# Nanobody substitutions at the surface of a DUF4258 protein

The binder covers a surface formed by a helix and the neighbouring strands and loops of a DUF4258 domain-containing protein from Ignavibacteriota. Acidic and hydrophobic side chains lie close together there. All structures and outcomes described here come from computational prediction and evaluation of the interface, not from measurement.

Target sequence, possibly one domain of the protein: MKSITLIKYTRHSKRRLKLYNISESEVELIIKFGTKVEVEGNKYESIYHFDDKILPLKVVYKVIGNDYIILTSYPLKRGIEK

Starting nanobody (VHH): EVQLQASGGGLVQAGGSLRLSCAASGSNFQIVTMAWYRQSPGKERELVAKSGLLTTTYADSVKGRFTISNDAAKNTVDLQMNSLKPEDTAVYYCNAFWIRGGGPRSRLREVWGQGTQVTVSS

This is the structural model for those sequences.
């Protein structure tokens, strides 16, 4: 039996997803297909621009084993890449 | 456009097993999420199991009994249902989110399959 990957959302990240109307499926897509940058050992940022949104979206997360901890997510402001 | 074809439902005694299958077809698409939902008469449709890009999710009522698996090469998702109970009786629906492939990134699009009846007798 394969190990199961879990995604845990912090309270802060849940508020951000609701505030910006970002779905869990969009979060997974951003992580999988977005432009990824390692910030610290197990902390990452991924950015993806959906064609029905004005601004690119960023997801900030940690990876622990096979699991993801979503720290925050938000639309990038124009002219701000990170 | 993507279409979903579900199969594998039927009648089974309690304690028995069934395997549902859902196949996505169409052109120029990439599956993001495939899932099974179910609906009993008089109740809201509920998520049973979801196979996402990164995670697999199960309803609490089916954990340990149901297993979702996908085959990305065939664009199929199966639901192996073991230790079936009368409470599992429902119409089961396949669902997918997908994006257009081969070009600029697209938005998520949703599609539903036709329901398939699962009946678990005592």
């Amino acid at each position: 039996m394969k190990s199961i990957t879990l995604i845990k959302y912090t309270r802060h990240s849940k508020r951000r997803l609701k505030l910006y109307n970002i779905s869990e499926s969009e979060v997974e897509l951003i992580i999988k297909f977005g432009t990824k940058v390692e910030v610290e050992g197990n902390k990452y940022e991924s950015i993806y621009h959906f064609d029905d949104k004005i601004l690119p979206l960023k997801v900030v997360y940690k990876v622990i084993g096979n699991d993801y901890i979503i720290l925050t997510s938000y639309p990038l402001k124009r002219g701000i890449e990170k | 456009e993507v279409q979903l074809q579900a199969s594998g439902g039927g009648l089974v005694q309690a304690g028995g097993s069934l395997r549902l299958s859902c196949a996505a077809s169409g052109s120029n698409f990439q599956i993001v999420t495939m899932a099974w939902y179910r609906q009993s008469p008089g109740k809201e449709r509920e998520l049973v199991a979801k196979s996402g890009l990164l995670t697999t999710t199960y309803a609490d009522s089916v954990k340990g009994r149901f297993t979702i698996s996908n085959d990305a090469a065939k664009n199929t998702v199966d639901l192996q249902m073991n230790s079936l109970k009368p409470e599992d009786t429902a119409v089961y629906y396949c669902n997918a989110f997908w994006i257009r492939g081969g070009g600029p990134r697209s938005r998520l699009r949703e599609v539903w399959g036709q329901g398939t009846q699962v009946t678990v007798s005592s």

Numbering is sequential along each chain rather than by an antibody scheme. Initially, binder V32 and L108 flank target L29, while CDR2 residues L53, L54 and T55 surround target E28. Each variant is made from and compared with the reference, the best design so far.

## 1. F97D

F97D raises predicted affinity. The CDR3 phenylalanine only grazes target S25, whereas aspartate hydrogen-bonds to it, probably a better match for a hydroxyl group. This variant becomes the reference.

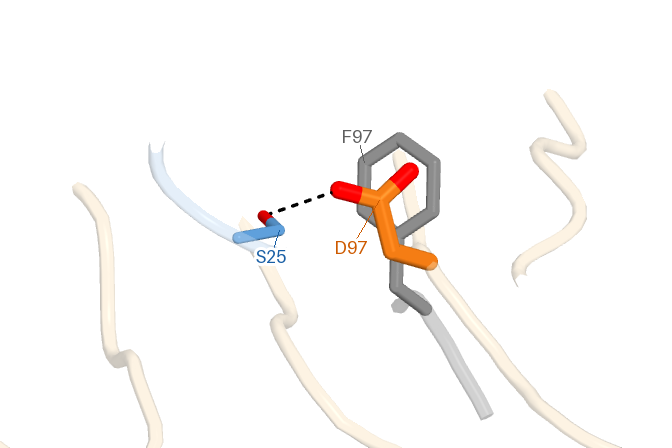
F97D beside target S25, with the old side chain gray, the new one orange and target residues blue. Only one of the repeated predictions is pictured each time, with dashes for its possible hydrogen bonds; some don't hold up in repeat predictions, and the text doesn't count them.

## 2. L53A

With L53A, the nanobody is predicted to bind worse. Leucine rests against target E28, L29, K32 and F33, and its backbone hydrogen-bonds to E28. The alanine variant cannot be placed reliably, but lost hydrophobic contact is a plausible cause.

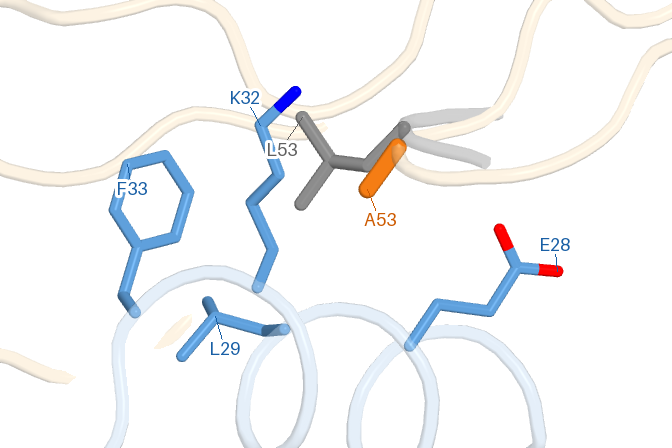
L53A with target E28, L29, K32 and F33.

## 3. G52S

Predicted affinity is higher with G52S. Glycine hardly reaches target E28, while serine donates a hydrogen bond to the carboxylate, which likely helps. Binder T55 also gains a bond to the backbone of target T5, and binder P104 meets target F33 and Y48, although L53 and T55 give up some packing. S52 is carried forward.

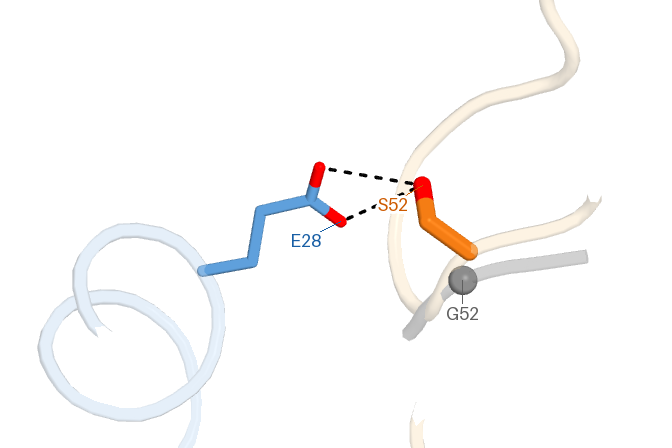
G52S beside target E28.

## 4. S106P

S106P leaves predicted affinity about the same. Serine skims target F50 and D51; proline lies against Y48 and F50 and forms a backbone hydrogen bond with D51. Binder R105 gains contact with target H49, but binder P104 leaves target F33 and Y48, so gains and losses may cancel. The reference keeps S106.

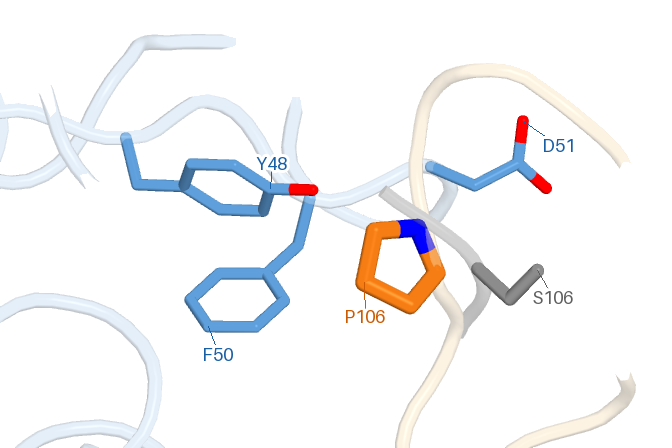
S106P with target Y48, F50 and D51.

## 5. S52G+R105Y

The S52G+R105Y variant is predicted to bind worse. Returning to glycine removes the serine's hydrogen bond to target E28. Tyrosine retains the arginine's backbone bonds to target Y48 and D51, but leans on H49 instead of Y48. The reversion is the likelier cause, given variant 3, though this pair alone cannot separate the effects.

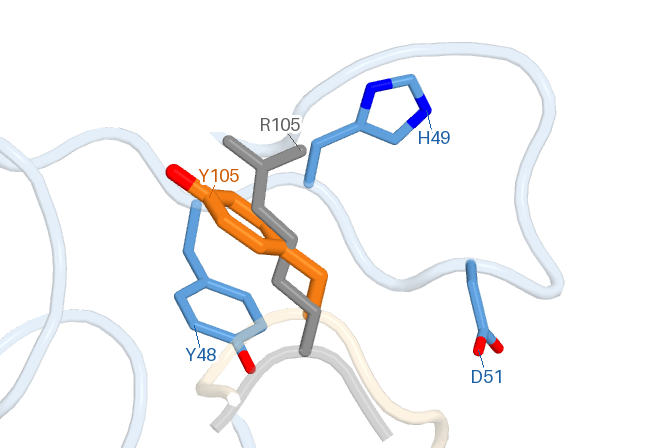
R105Y with target Y48, H49 and D51.

## 6. L54W

Predicted affinity is much lower with L54W. Leucine fits among target I7, E28, I31 and Y68, with a backbone hydrogen bond to E28. The tryptophan variant has no dependable binding geometry, possibly because the indole is too large for this recess.

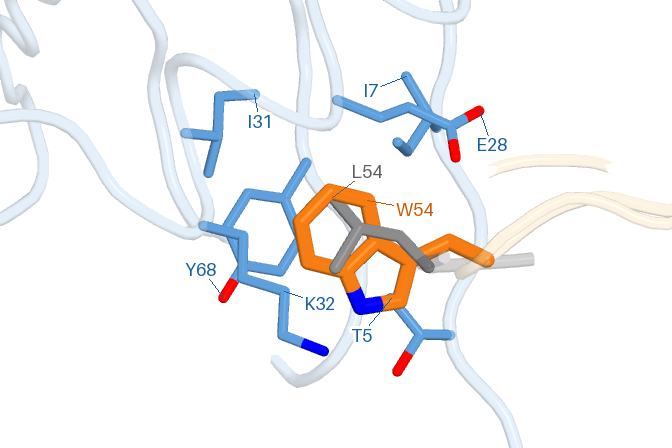
L54W with target T5, I7, E28, I31, K32 and Y68.

## 7. K50L

K50L lowers predicted affinity. Lysine forms a salt bridge with target E24, while leucine makes no lasting contact with the target. Packing shifts elsewhere too, but the missing charge pair is the simplest explanation.

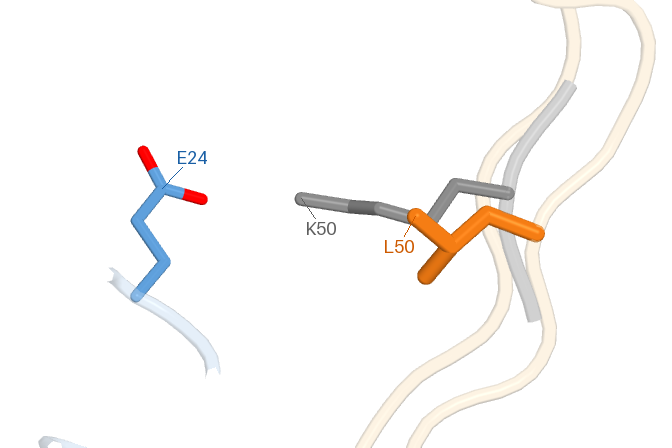
K50L near target E24.

## 8. R105Y

R105Y alone is predicted to bind about as well as the reference, and is not retained. The backbone bonds to target Y48 and D51 again survive as the packing moves from Y48 to H49. This points to S52G as the source of the loss in variant 5.

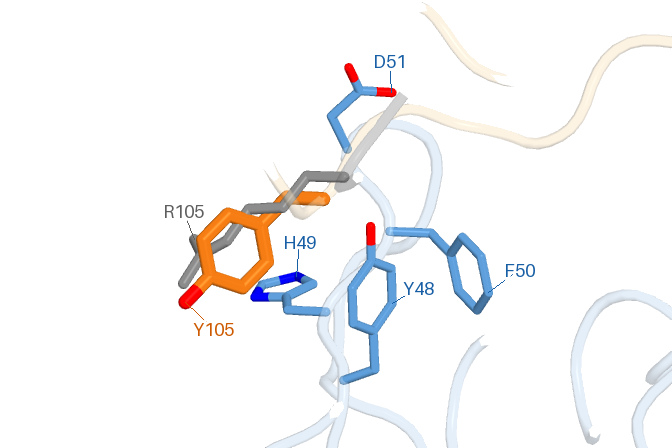
R105Y with target Y48, H49, F50 and D51.

## 9. S106M

S106M is predicted to bind much better. Where serine only brushes the target, methionine reaches L29, F33, Y48 and F50, and its backbone hydrogen-bonds to Y48 and D51. Binder P104 withdraws from this patch, while binder R105 settles against target H49 and D51. Unlike proline, the long side chain spans the whole hydrophobic cluster, which probably explains the gain. This variant is the new reference.

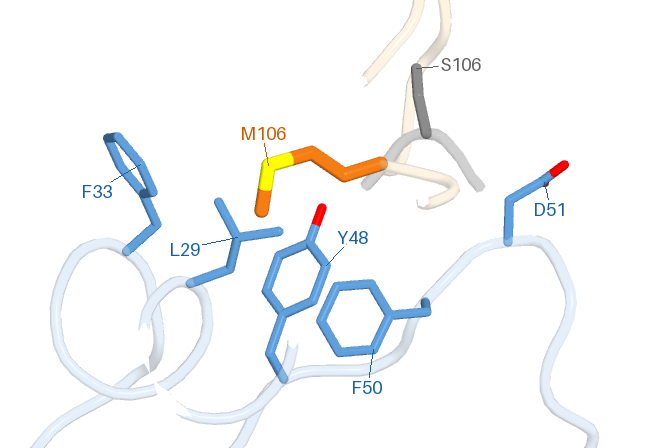
S106M with target L29, F33, Y48, F50 and D51.

## 10. T55S

Predicted affinity is essentially unchanged by T55S. Serine keeps the threonine's contact with target I7 but loses its hydrogen bond to the backbone of T5, suggesting that this bond contributes little. T55 stays.

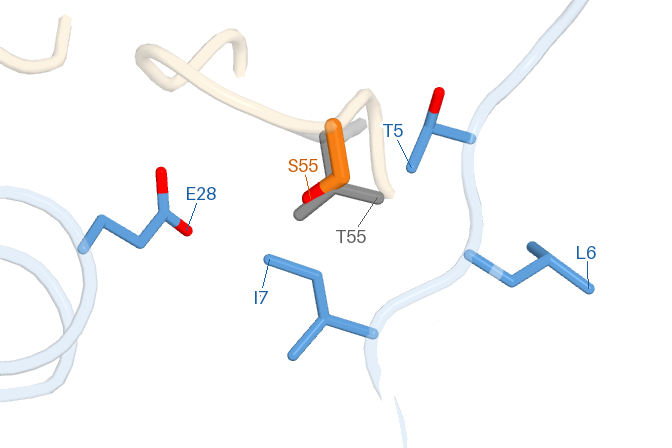
T55S with target T5, L6, I7 and E28.

## 11. S52Y+L53I

For S52Y+L53I, predicted affinity is far lower. Isoleucine preserves the leucine's contacts with target E28 and L29. Tyrosine lies across target E24 and E28, exchanging the serine's hydrogen bond to E28 for one to E24, and binder K50 loses its salt bridge to E24. The ring may crowd out the lysine, although neither substitution is tested alone.

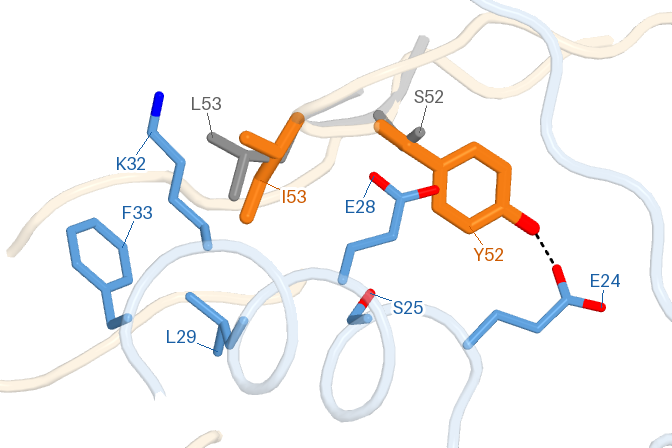
S52Y+L53I with target E24, S25, E28, L29, K32 and F33.

## 12. T33S+L53T

The nanobody is predicted to bind worse with T33S+L53T. Position 33, in CDR1, loses its hydrogen bond to target S25. Threonine at 53 gives up the leucine's packing against target E28 and L29 and its backbone bond to E28. Binder L54 and T55 lose hydrogen bonds too, suggesting a loosened CDR2, but either substitution could contribute.

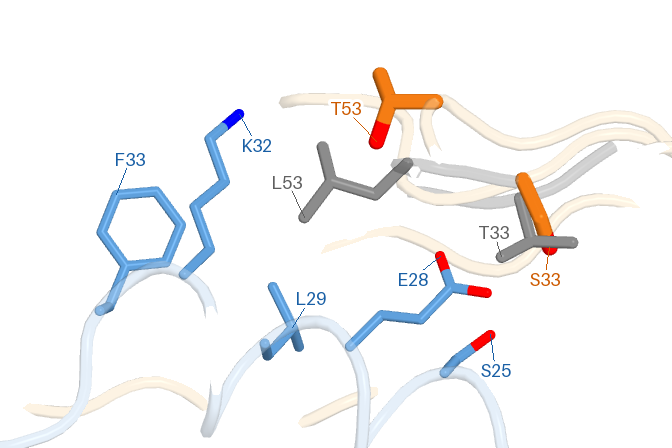
T33S+L53T with target S25, E28, L29, K32 and F33.

## 13. K50E

K50E gives much lower predicted affinity. The salt bridge to target E24 is replaced by two negative charges in close proximity, and binder R105 loses its salt bridge to target D51. Repulsion would explain why glutamate appears more costly than the neutral leucine tried earlier.

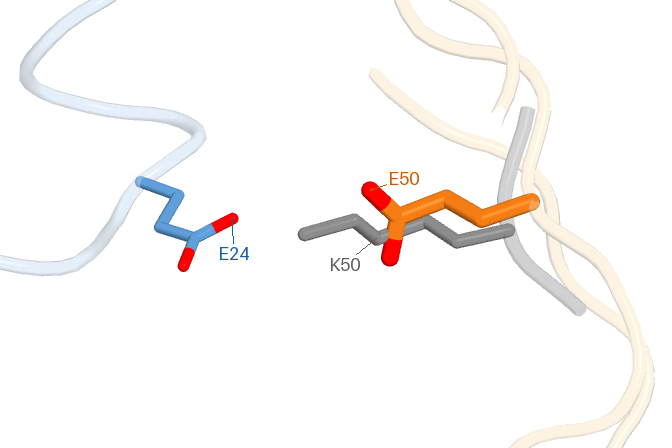
K50E near target E24.

## 14. M106F

M106F makes no appreciable difference to predicted affinity. Phenylalanine covers the same target residues, L29, F33, Y48 and F50, and keeps both backbone bonds. The cluster seems to accept either large nonpolar side chain, and the reference retains methionine.

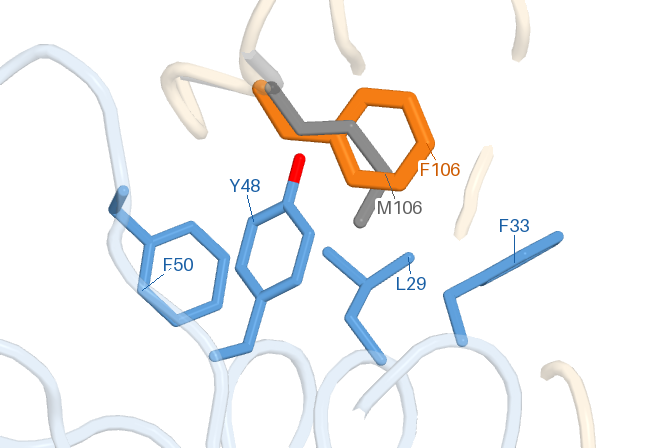
M106F with target L29, F33, Y48 and F50.

## 15. M106H+L108R

Together, M106H+L108R are predicted to bind far worse. Methionine fills the hydrophobic cluster and leucine lies against target S25 and E26 in the reference, but the variant's placement is too uncertain to assign contacts. Both substitutions put polar groups where nonpolar ones sit, and their individual costs are unknown.

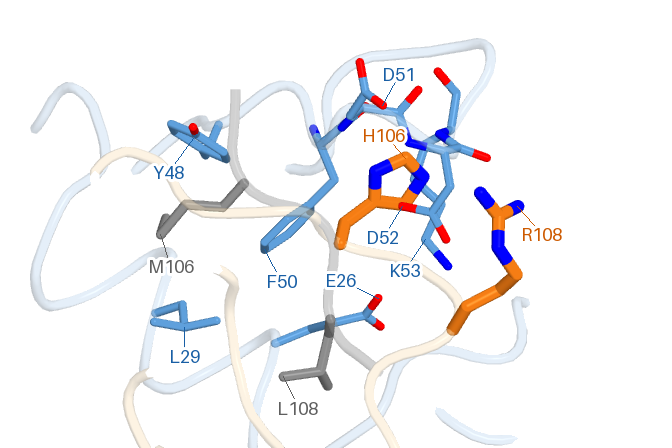
M106H+L108R laid onto the reference pose, with target E26, L29, Y48, F50, D51, D52 and K53.

## 16. I99L

With I99L, predicted affinity stays level. Leucine contacts target L29 more fully than isoleucine does, and binder L108 also reaches it. The added contact brings no evident benefit, perhaps because L29 is already well covered. I99 stays.

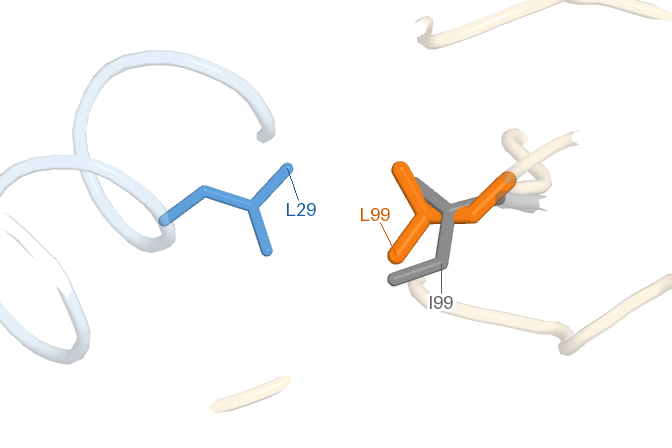
I99L beside target L29.

## 17. G103V+R109H

G103V+R109H is predicted to bind better. Neither CDR3 position touches the target consistently, before or after, so the contacts do not explain the gain. An effect on loop conformation is possible. Both substitutions are carried forward, with neither credited individually.

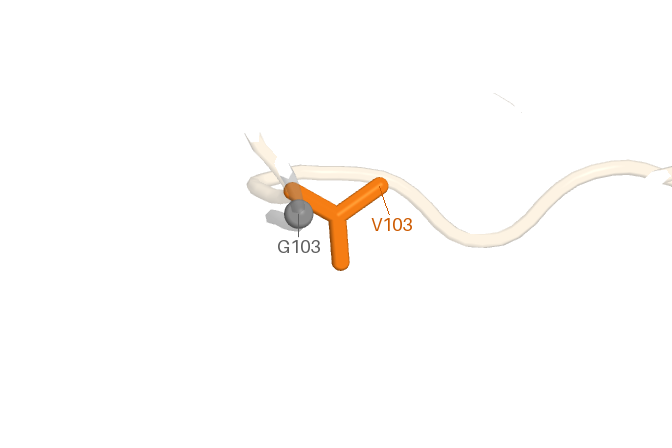
G103V, with no target residue close enough to be drawn.

## 18. T55S+M106S

Predicted affinity is much lower for T55S+M106S. Serine at 55 loses the hydrogen bond to target T5 and most contact with I7. Serine at 106 vacates the hydrophobic cluster, only skimming target Y48, F50 and D51. Since T55S alone is neutral in variant 10, and M106S reverses variant 9, the missing methionine probably accounts for most of the loss.

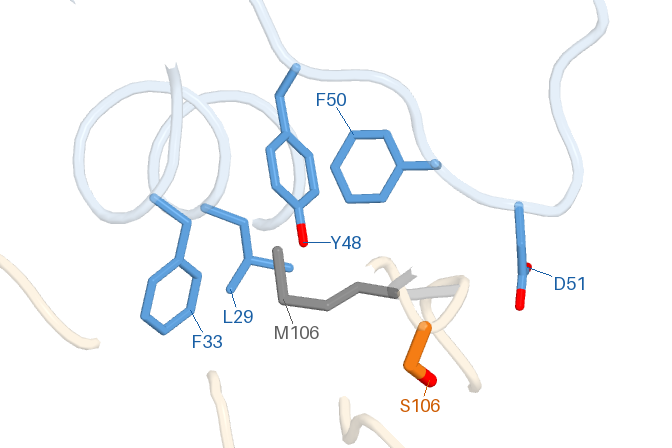
M106S with target L29, F33, Y48, F50 and D51.

## 19. T33N+R105T

The T33N+R105T variant is predicted to bind much worse. Asparagine maintains the threonine's hydrogen bond to target S25. At 105, threonine makes only glancing contacts, forfeiting the arginine's hydrogen bond to target H49 and salt bridge to D51. That loss is the more visible explanation, but T33N is not tested separately, and R105Y is tolerated in an earlier background.

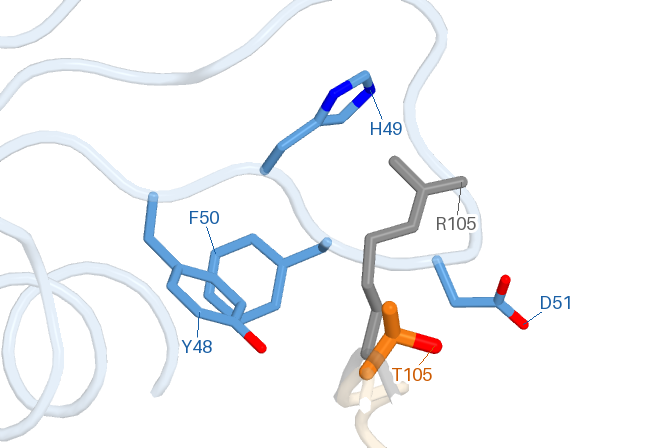
R105T with target Y48, H49, F50 and D51.

## The final design

The best design overall is variant 17, which carries G52S+F97D+G103V+S106M+R109H. It is predicted to bind much better than the starting nanobody, and its interface is modelled with confidence.

Final sequence: EVQLQASGGGLVQAGGSLRLSCAASGSNFQIVTMAWYRQSPGKERELVAKSSLLTTTYADSVKGRFTISNDAAKNTVDLQMNSLKPEDTAVYYCNADWIRGGVPRMRLHEVWGQGTQVTVSS

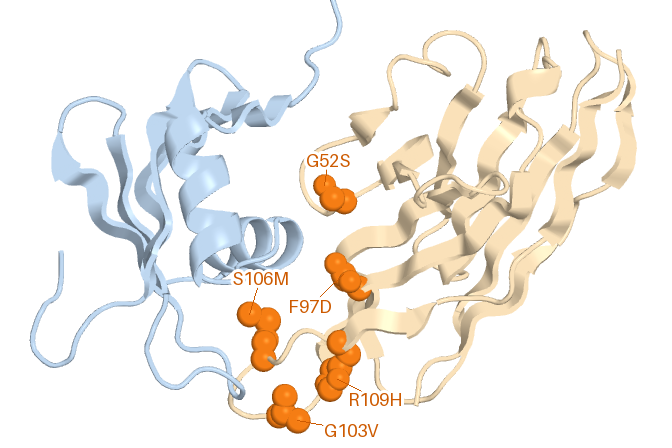
The whole final complex, with the target pale blue, the binder pale orange and side chains that differ from the start as orange spheres.

## What the predictions favor

The largest predicted gain comes from filling the cluster of target L29, F33, Y48 and F50 with a large nonpolar side chain at binder position 106. Methionine and phenylalanine serve about equally, whereas serine and proline fall short.

Along the target helix, the predictions favor complementary polar groups: lysine at binder 50 for E24, a small hydrogen-bond donor at 52 for E28, and aspartate at 97, alongside threonine at 33, for S25. Leucines at binder 53 and 54 supply the adjacent packing. Arginine at 105 suits target H49 and D51, although the evidence that it is required is mixed. Positions 55 and 99 tolerate conservative changes.

The changes to avoid are removing or reversing the charge at 50, shrinking 53 to alanine, enlarging 54 to tryptophan and leaving the hydrophobic cluster unfilled. Tyrosine at 52, threonine at 53 or 105, histidine at 106 and arginine at 108 are also suspect, though each is seen only alongside another substitution.